Interviewer: The target is a bacterial four helix bundle protein: MGNYKELIVWQKSVDLVTDIYSCTKNFPKEELYSLTSQIRRSSISIPSNIAEGHSRRSQIDYLQFLKIARGSCAEFETQLIISKNLNYLNTDEFDHLSKKSEEIAKMLNALITKLQTNS

The starting nanobody, numbered sequentially along its chain, is: QVQLVETGGGLVQAGGSLRLSCAASGSIDSIRYMGWFRQAPGKEREFVATIHVTFGDTYYADSVKGRFTISRDNGKNMVYLQMHSLKPEDTAIYYCAAGPTFRIRQAERVAYWGQGTQVTVSS

Computed backbone of the complex, before any changes:
């Protein structure tokens, strides 16, 4: 049985979400329903779309949801850059989160390419 | 609760090598990062290295890059610090540290501490 929980990219994506919730805990309160909410939502969308695509048992659907997850990585990275520019994240936090996001995006790209080549 | 027990400390001459071990026990499922801090006499604890216990990603303080290597076993409950090219300024009590996020790089974010093991580097 194919279980999305065994996918390394899913596992790393869930790990990223845990890190971002920790890092955004002390963002200014005025951001709670703005940047904080947006970056948490984009981070959650990454593993959520991987899981949904994997669960649909259709290679076409799987590919579509993986592309959505990749788009969420780009949205998340944009929000990380904004958070750093506003001094809500320090350099160490930004570098760590960016490195993890980039790794996840590369894994998604490789998987997307593999599925497109084999179709 | 999580207990961390360090071993491997001791006296070594400058230029020498030493390997520290940290064993974690208890409710370790929430631990995603383990690492090492050190405290020289009269100074605050300073970060040395961390490792993600599942994925093995490492991060080092600049002062130890190239000389120290952090590693883990596959069971997620043992972490090691291999120290080479030791200098007198490496003399300190070395503490194992653990917690749920990479932010344990900051001492105030560490969830669990070990009791410490003394490393003394003589010239």
């Amino acid at each position: 049985m194919g279980n999305y929980k065994e996918l390394i990219v899913w596992q790393k994506s869930v790990d990223l979400v845990t890190d971002i919730y920790s890092c955004t805990k002390n963002f200014p309160k005025e951001e709670l329903y703005s940047l904080t909410s947006q970056i948490r939502r984009s981070s959650i969308s990454i593993p959520s779309n991987i899981a949904e695509g994997h669960s649909r048992r259709s290679q076409i659907d799987y590919l579509q949801f993986l592309k959505i997850a990749r788009g969420s990585c780009a949205e998340f990275e944009t929000q990380l850059i904004i958070s750093k520019n506003l001094n809500y994240l320090n350099t160490d936090e930004f570098d760590h989160l960016s490195k993890k996001s980039e790794e996840i995006a590369k894994m998604l790209n490789a998987l997307i390419t593999k599925l497109q080549t084999n179709s | 609760q999580v207990q961390l027990v360090e071993t491997g400390g001791g006296l070594v001459q400058a230029g020498g090598s030493l390997r520290l071990s940290c064993a974690a026990s208890g409710s370790i499922d929430s631990i995603r990062y383990m690492g090492w801090f050190r405290q020289a006499p009269g100074k605050e604890r300073e970060f040395v290295a961390t490792i993600h216990v599942t994925f093995g990603d490492t991060y080092y303080a600049d002062s130890v890059k190239g000389r120290f290597t952090i590693s883990r076993d596959n069971g997620k409950n043992m972490v090691y610090l291999q120290m080479h090219s030791l200098k007198p300024e490496d003399t300190a009590i070395y503490y194992c540290a653990a917690g749920p996020t990479f932010r344990i790089r900051q001492a105030e974010r560490v969830a669990y501490w070990g009791q410490g093991t003394q490393v003394t580097v003589s010239s």

Designer: Every structure and binding outcome here comes from a prediction model, not from measurement.

Interviewer: Does F102I confer improved recognition of the target?

Designer: No, predicted recognition worsens. The binder's Phe102, in CDR3, lies against the target's Asp19, Cys23, Glu93 and His96. Isoleucine keeps Asp19 and His96 but loses the others, so a smaller, branched side chain probably covers this helical surface less well. The starting design remains the template.

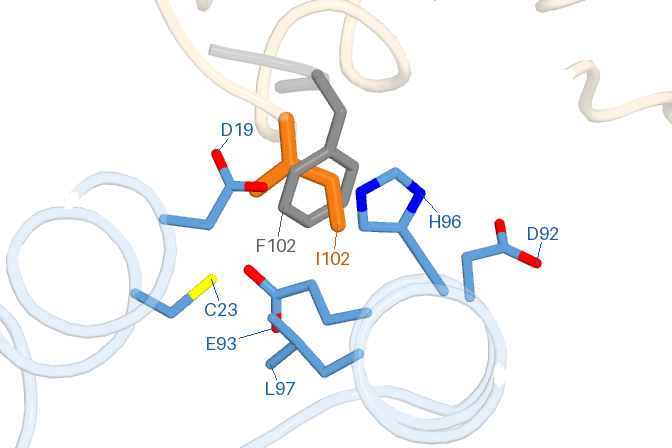
F102I beside the target's Asp19, Cys23, Glu93 and His96, with the old side chain gray, the new one orange and target residues blue. The close-ups each come from a single predicted structure, whose polar contacts are dashed; the text counts only contacts that most of the models share.

Interviewer: Is the R103L+Q106R mutant an improvement or a regression?

Designer: A predicted improvement, and it becomes the template. In CDR3, Leu103 still rests on the target's Ser22 and Cys23, but gives up arginine's hydrogen bonds to Ser22 and salt bridge to Glu93. Arg106 now pairs with Glu93, where glutamine only grazed the target's Asn90. The acid may be better served from there, though neither edit is isolated.

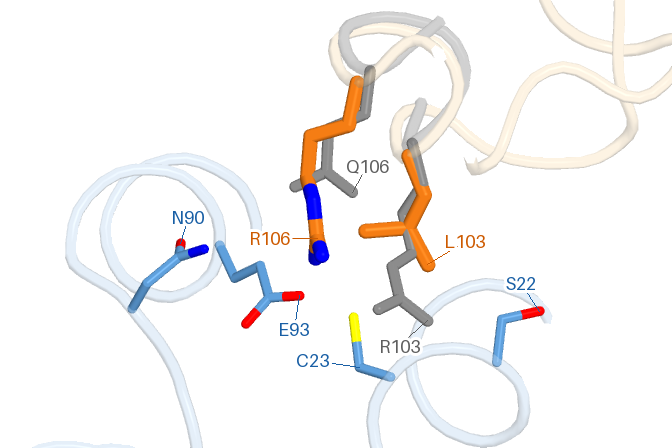
R103L+Q106R with the target's Ser22, Cys23, Asn90 and Glu93.

Interviewer: How would D57Y+Y59I+F102M change engagement with the target?

Designer: It leaves modelled engagement about unchanged, so the template stays. In CDR2, the binder's Asp57 sits near a like charge, the target's Glu103. Tyrosine hydrogen-bonds to that glutamate and packs against it, His96 and Lys100. Ile59 also meets the target's His96, while Met102 loses the target's Cys23 and Glu93. Gains and losses may cancel.

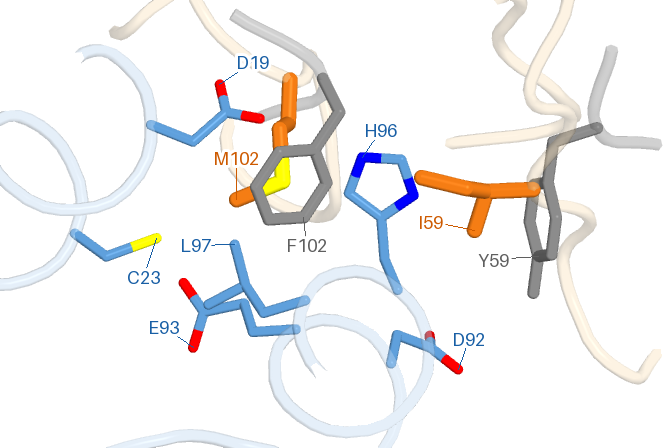
F102M and Y59I with the target's Asp19, Cys23, Asp92, Glu93 and His96.

Interviewer: Rank F102M alone against the template: which binds more strongly?

Designer: The template is predicted to. Methionine reaches the target's Asp19, Cys23, His96 and Leu97 but misses Glu93, and the binder's Arg105 loses its hydrogen bond to His96. With reach largely preserved, I infer that a flat, rigid ring fits better than a flexible chain.

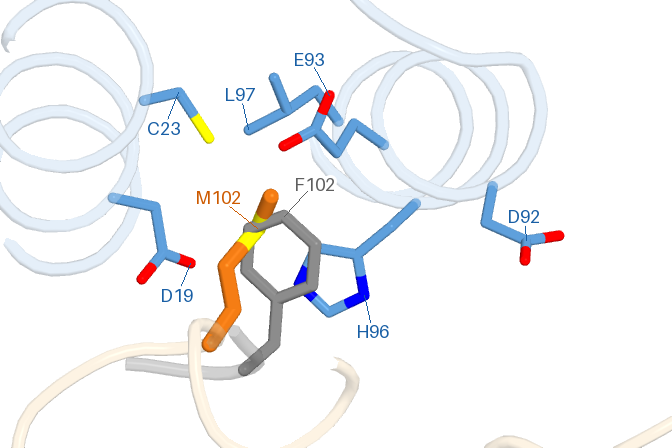
F102M with the target's Asp19, Cys23, Glu93, His96 and Leu97.

Interviewer: Any binding penalty from D57Y+R105H?

Designer: None predicted, and no bonus either, so neither edit is kept. Tyr57 again hydrogen-bonds to the target's Glu103 and leans on Lys100. In CDR3, His105 lacks arginine's hydrogen bond to the target's His96 and only brushes Asn90, Asp92 and Glu93. The binder's Leu103 also slips off the target's Ser22 and Cys23, so the losses may absorb any gain.

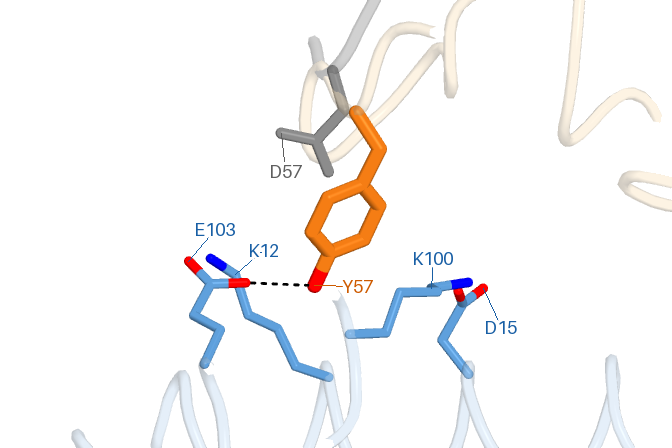
D57Y with the target's Lys12, Asp15, Lys100 and Glu103.

Interviewer: Does D57Y+F102M improve recognition?

Designer: No, predicted recognition is about the same, and the template stands. Tyr57 contacts the target's Lys12, Lys100 and Glu103, while Met102 loses the target's Cys23 and picks up Leu97. Since F102M alone is a setback, D57Y appears to compensate, plausibly by replacing charge repulsion with a hydrogen bond and packing.

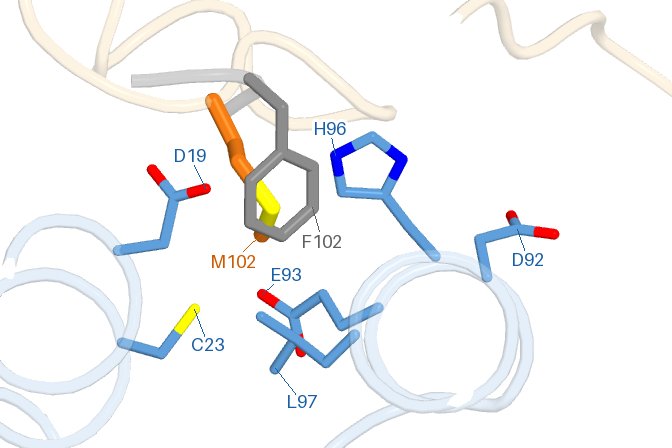
F102M with the target's Asp19, Cys23, Glu93, His96 and Leu97.

Interviewer: Is D57Y+Y59I+L103F an improvement or a regression?

Designer: An improvement in the predictions, giving a new template. Tyr57 packs on the target's His96, Lys100 and Glu103 and hydrogen-bonds to the last. Ile59 joins it on His96, where Tyr59 only skimmed the target's Asp92, and the binder's Tyr33 gains a hydrogen bond to the target's Asp19. Phe103 gives up leucine's contacts and makes no lasting ones. The same CDR2 edits only break even alongside F102M, so keeping Phe102 may matter, but L103F's share is unresolved.

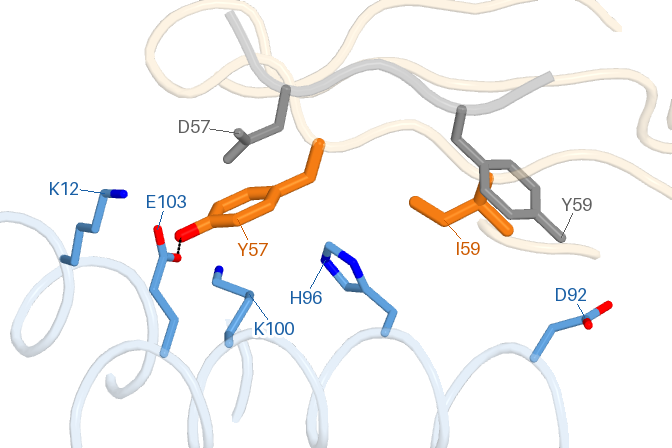
D57Y+Y59I with the target's Asp92, His96, Lys100 and Glu103.

Interviewer: How would F102N+R105Y change engagement?

Designer: It sharply weakens predicted engagement, and both edits are dropped. Phe102 spans the target's Asp19, Cys23, Glu93, His96 and Leu97, whereas small, polar asparagine offers just a hydrogen bond to His96. Tyr105 trades arginine's salt bridge with the target's Asp92 for a hydrogen bond. I suspect the lost packing most, though both edits could contribute.

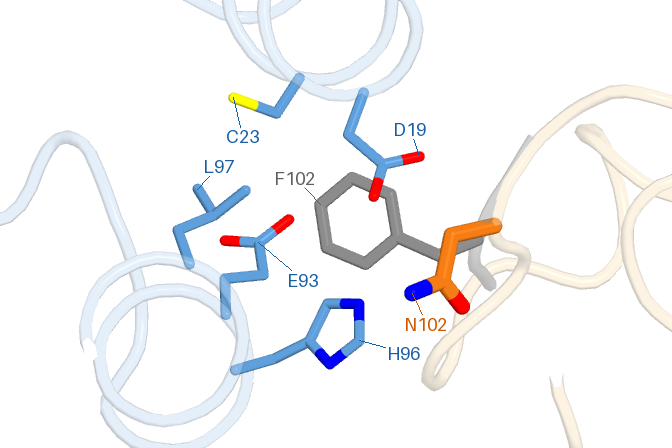
F102N with the target's Asp19, Cys23, Glu93, His96 and Leu97.

Interviewer: Which binds more strongly, the Y57W mutant or the template?

Designer: The template, by prediction. Tryptophan still hydrogen-bonds to the target's Glu103 and covers His96 and Lys100, exchanging packing on Glu103 for Lys12. Such similar contacts don't clearly explain the drop. The larger ring may simply fit less comfortably.

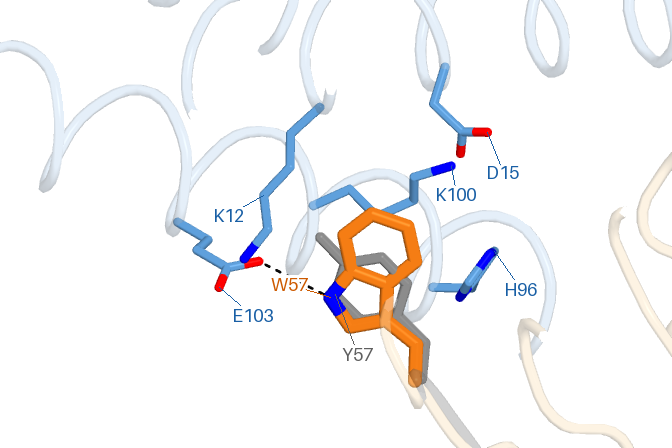
Y57W with the target's Lys12, His96, Lys100 and Glu103.

Interviewer: Any penalty from Y33F?

Designer: Yes, a predicted penalty, so tyrosine stays. The binder's Tyr33, in CDR1, hydrogen-bonds to the target's Asp19, His96 and Lys100 and packs on the first two. Phenylalanine lacks only the hydroxyl, yet loses those bonds and is left grazing Asp19 and His96. The hydroxyl seems to hold the ring against this polar patch.

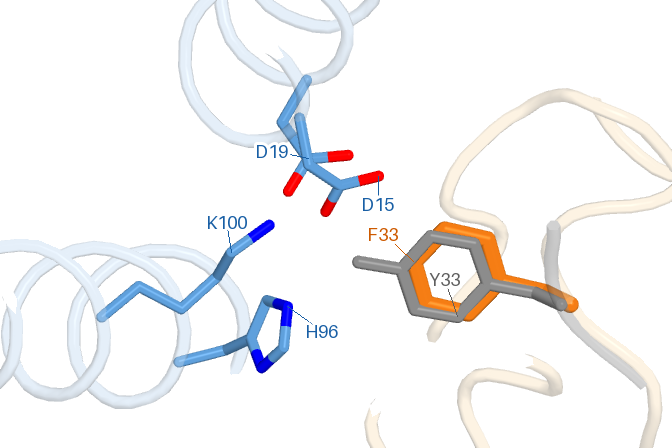
Y33F with the target's Asp15, Asp19, His96 and Lys100.

Interviewer: Does R32N+F55Y+R106S give better recognition?

Designer: No, modelled recognition is far worse, and the template holds. In CDR1, Arg32 forms salt bridges with the target's Asp15 and Asp19, while asparagine hardly reaches Asp15. Ser106 abandons the bridge to the target's Glu93. In CDR2, Tyr55 keeps the target's Lys12 and Asp15 but loses Gln11. Removing positive charges from an acidic face is a likely cause, though the edits can't be separated.

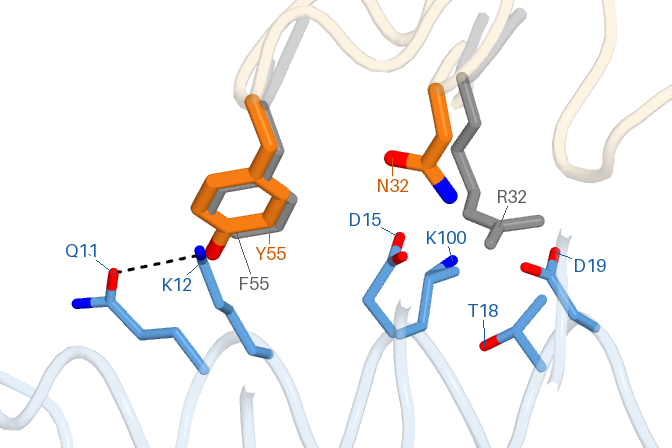
F55Y and R32N with the target's Gln11, Lys12, Asp15, Thr18 and Asp19.

Interviewer: Is R105H alone an improvement or a regression?

Designer: A computed improvement, and it is carried into the template. Histidine replaces the salt bridge to the target's Asp92 with a hydrogen bond and still packs there, while the binder's Ile104 gains contact with the target's Glu93. A compact ring may let the loop settle closer. Earlier, paired with D57Y, this edit brought no net gain, so its value may depend on its surroundings.

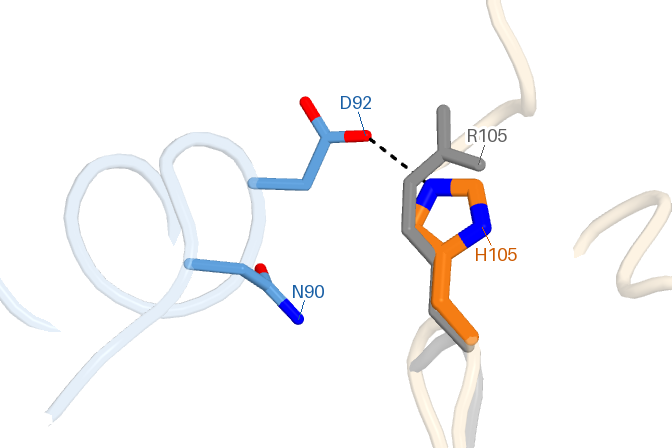
R105H with the target's Asn90 and Asp92.

Interviewer: How would F55R change engagement?

Designer: It greatly weakens predicted engagement, so Phe55 stays. That ring lies across the target's Gln11, Lys12 and Asp15. With arginine, the model cannot place the binder reliably, so there are no new contacts to interpret. Lost ring packing and a positive charge near Lys12 are plausible causes.

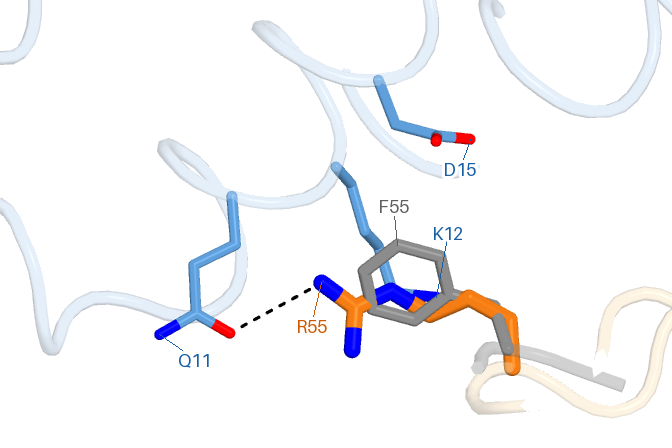
F55R with the target's Gln11, Lys12 and Asp15.

Interviewer: Rank F102W+R109F against the template.

Designer: The template is expected to bind much more strongly. Trp102 touches the same target residues as phenylalanine, but the binder's Tyr33 loses its hold on the target's His96, perhaps through crowding. In CDR3, Arg109 packs on the target's Cys23, hydrogen-bonds to Asn26 and bridges to Glu93, whereas Phe109 just skims Ser22 and Asn26. Either edit could be responsible.

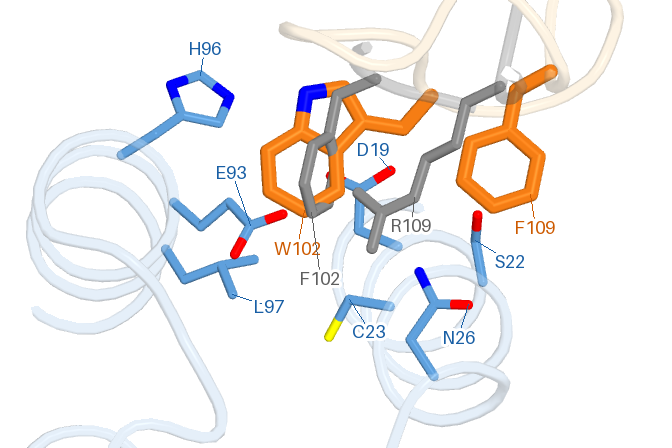
F102W+R109F with the target's Asp19, Cys23, Asn26, Glu93 and His96.

Interviewer: Any penalty from Y57H+H105P?

Designer: Yes, a large predicted one, with no trustworthy pose. The edits remove Tyr57, which meets the target's His96, Lys100 and Glu103, and His105, which hydrogen-bonds to the target's Asp92. Histidine at 57 may fall short, and proline cannot donate a hydrogen bond and may distort CDR3, but both explanations are conjecture.

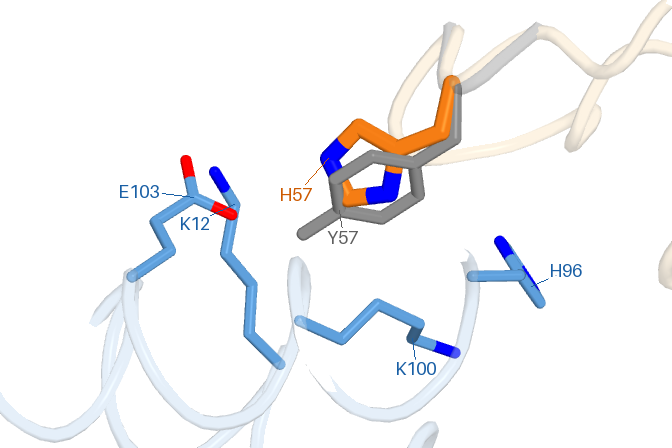
Y57H, with the mutant laid onto the earlier design's pose, beside the target's Lys12, His96, Lys100 and Glu103.

Interviewer: Which design is best overall?

Designer: The template carrying D57Y+Y59I+R103F+R105H+Q106R. It is predicted to bind far better than the start, with a confidently modelled interface: QVQLVETGGGLVQAGGSLRLSCAASGSIDSIRYMGWFRQAPGKEREFVATIHVTFGYTIYADSVKGRFTISRDNGKNMVYLQMHSLKPEDTAIYYCAAGPTFFIHRAERVAYWGQGTQVTVSS

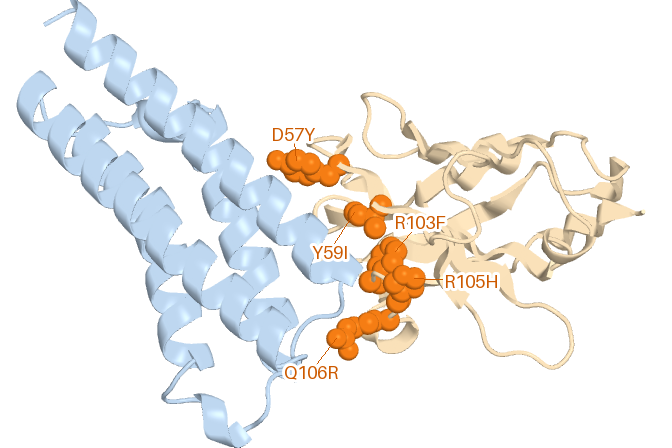
The final complex, with the target pale blue, the binder pale orange and side chains that differ from the start as orange spheres.

Interviewer: What does this target want from a binder?

Designer: The predictions favor aromatic rings on its helices, with hydrogen-bond donors and positive charges placed at its acids. The binder's Phe102 covers the patch around the target's Cys23 and His96, and Phe55 covers Gln11, Lys12 and Asp15. Tyr33 needs its hydroxyl for the target's Asp19 and His96. Tyr57 suits the target's Lys100 and Glu103, with Ile59 alongside on His96.

The favored design also keeps the binder's Arg32 and His52 at the target's Asp15, Arg106 and Arg109 at Glu93, and His105 at Asp92. Evidence for those arginines comes only from combined edits, and His52 is never varied.

The predictions argue against an acid at binder position 57, tryptophan there, arginine at 55, and smaller or floppier side chains at 102. Combinations that remove the anchoring arginines, enlarge 102 or put proline at 105 also fare badly. Positive charge is not a general remedy on this acidic face: it appears to help only where it fits.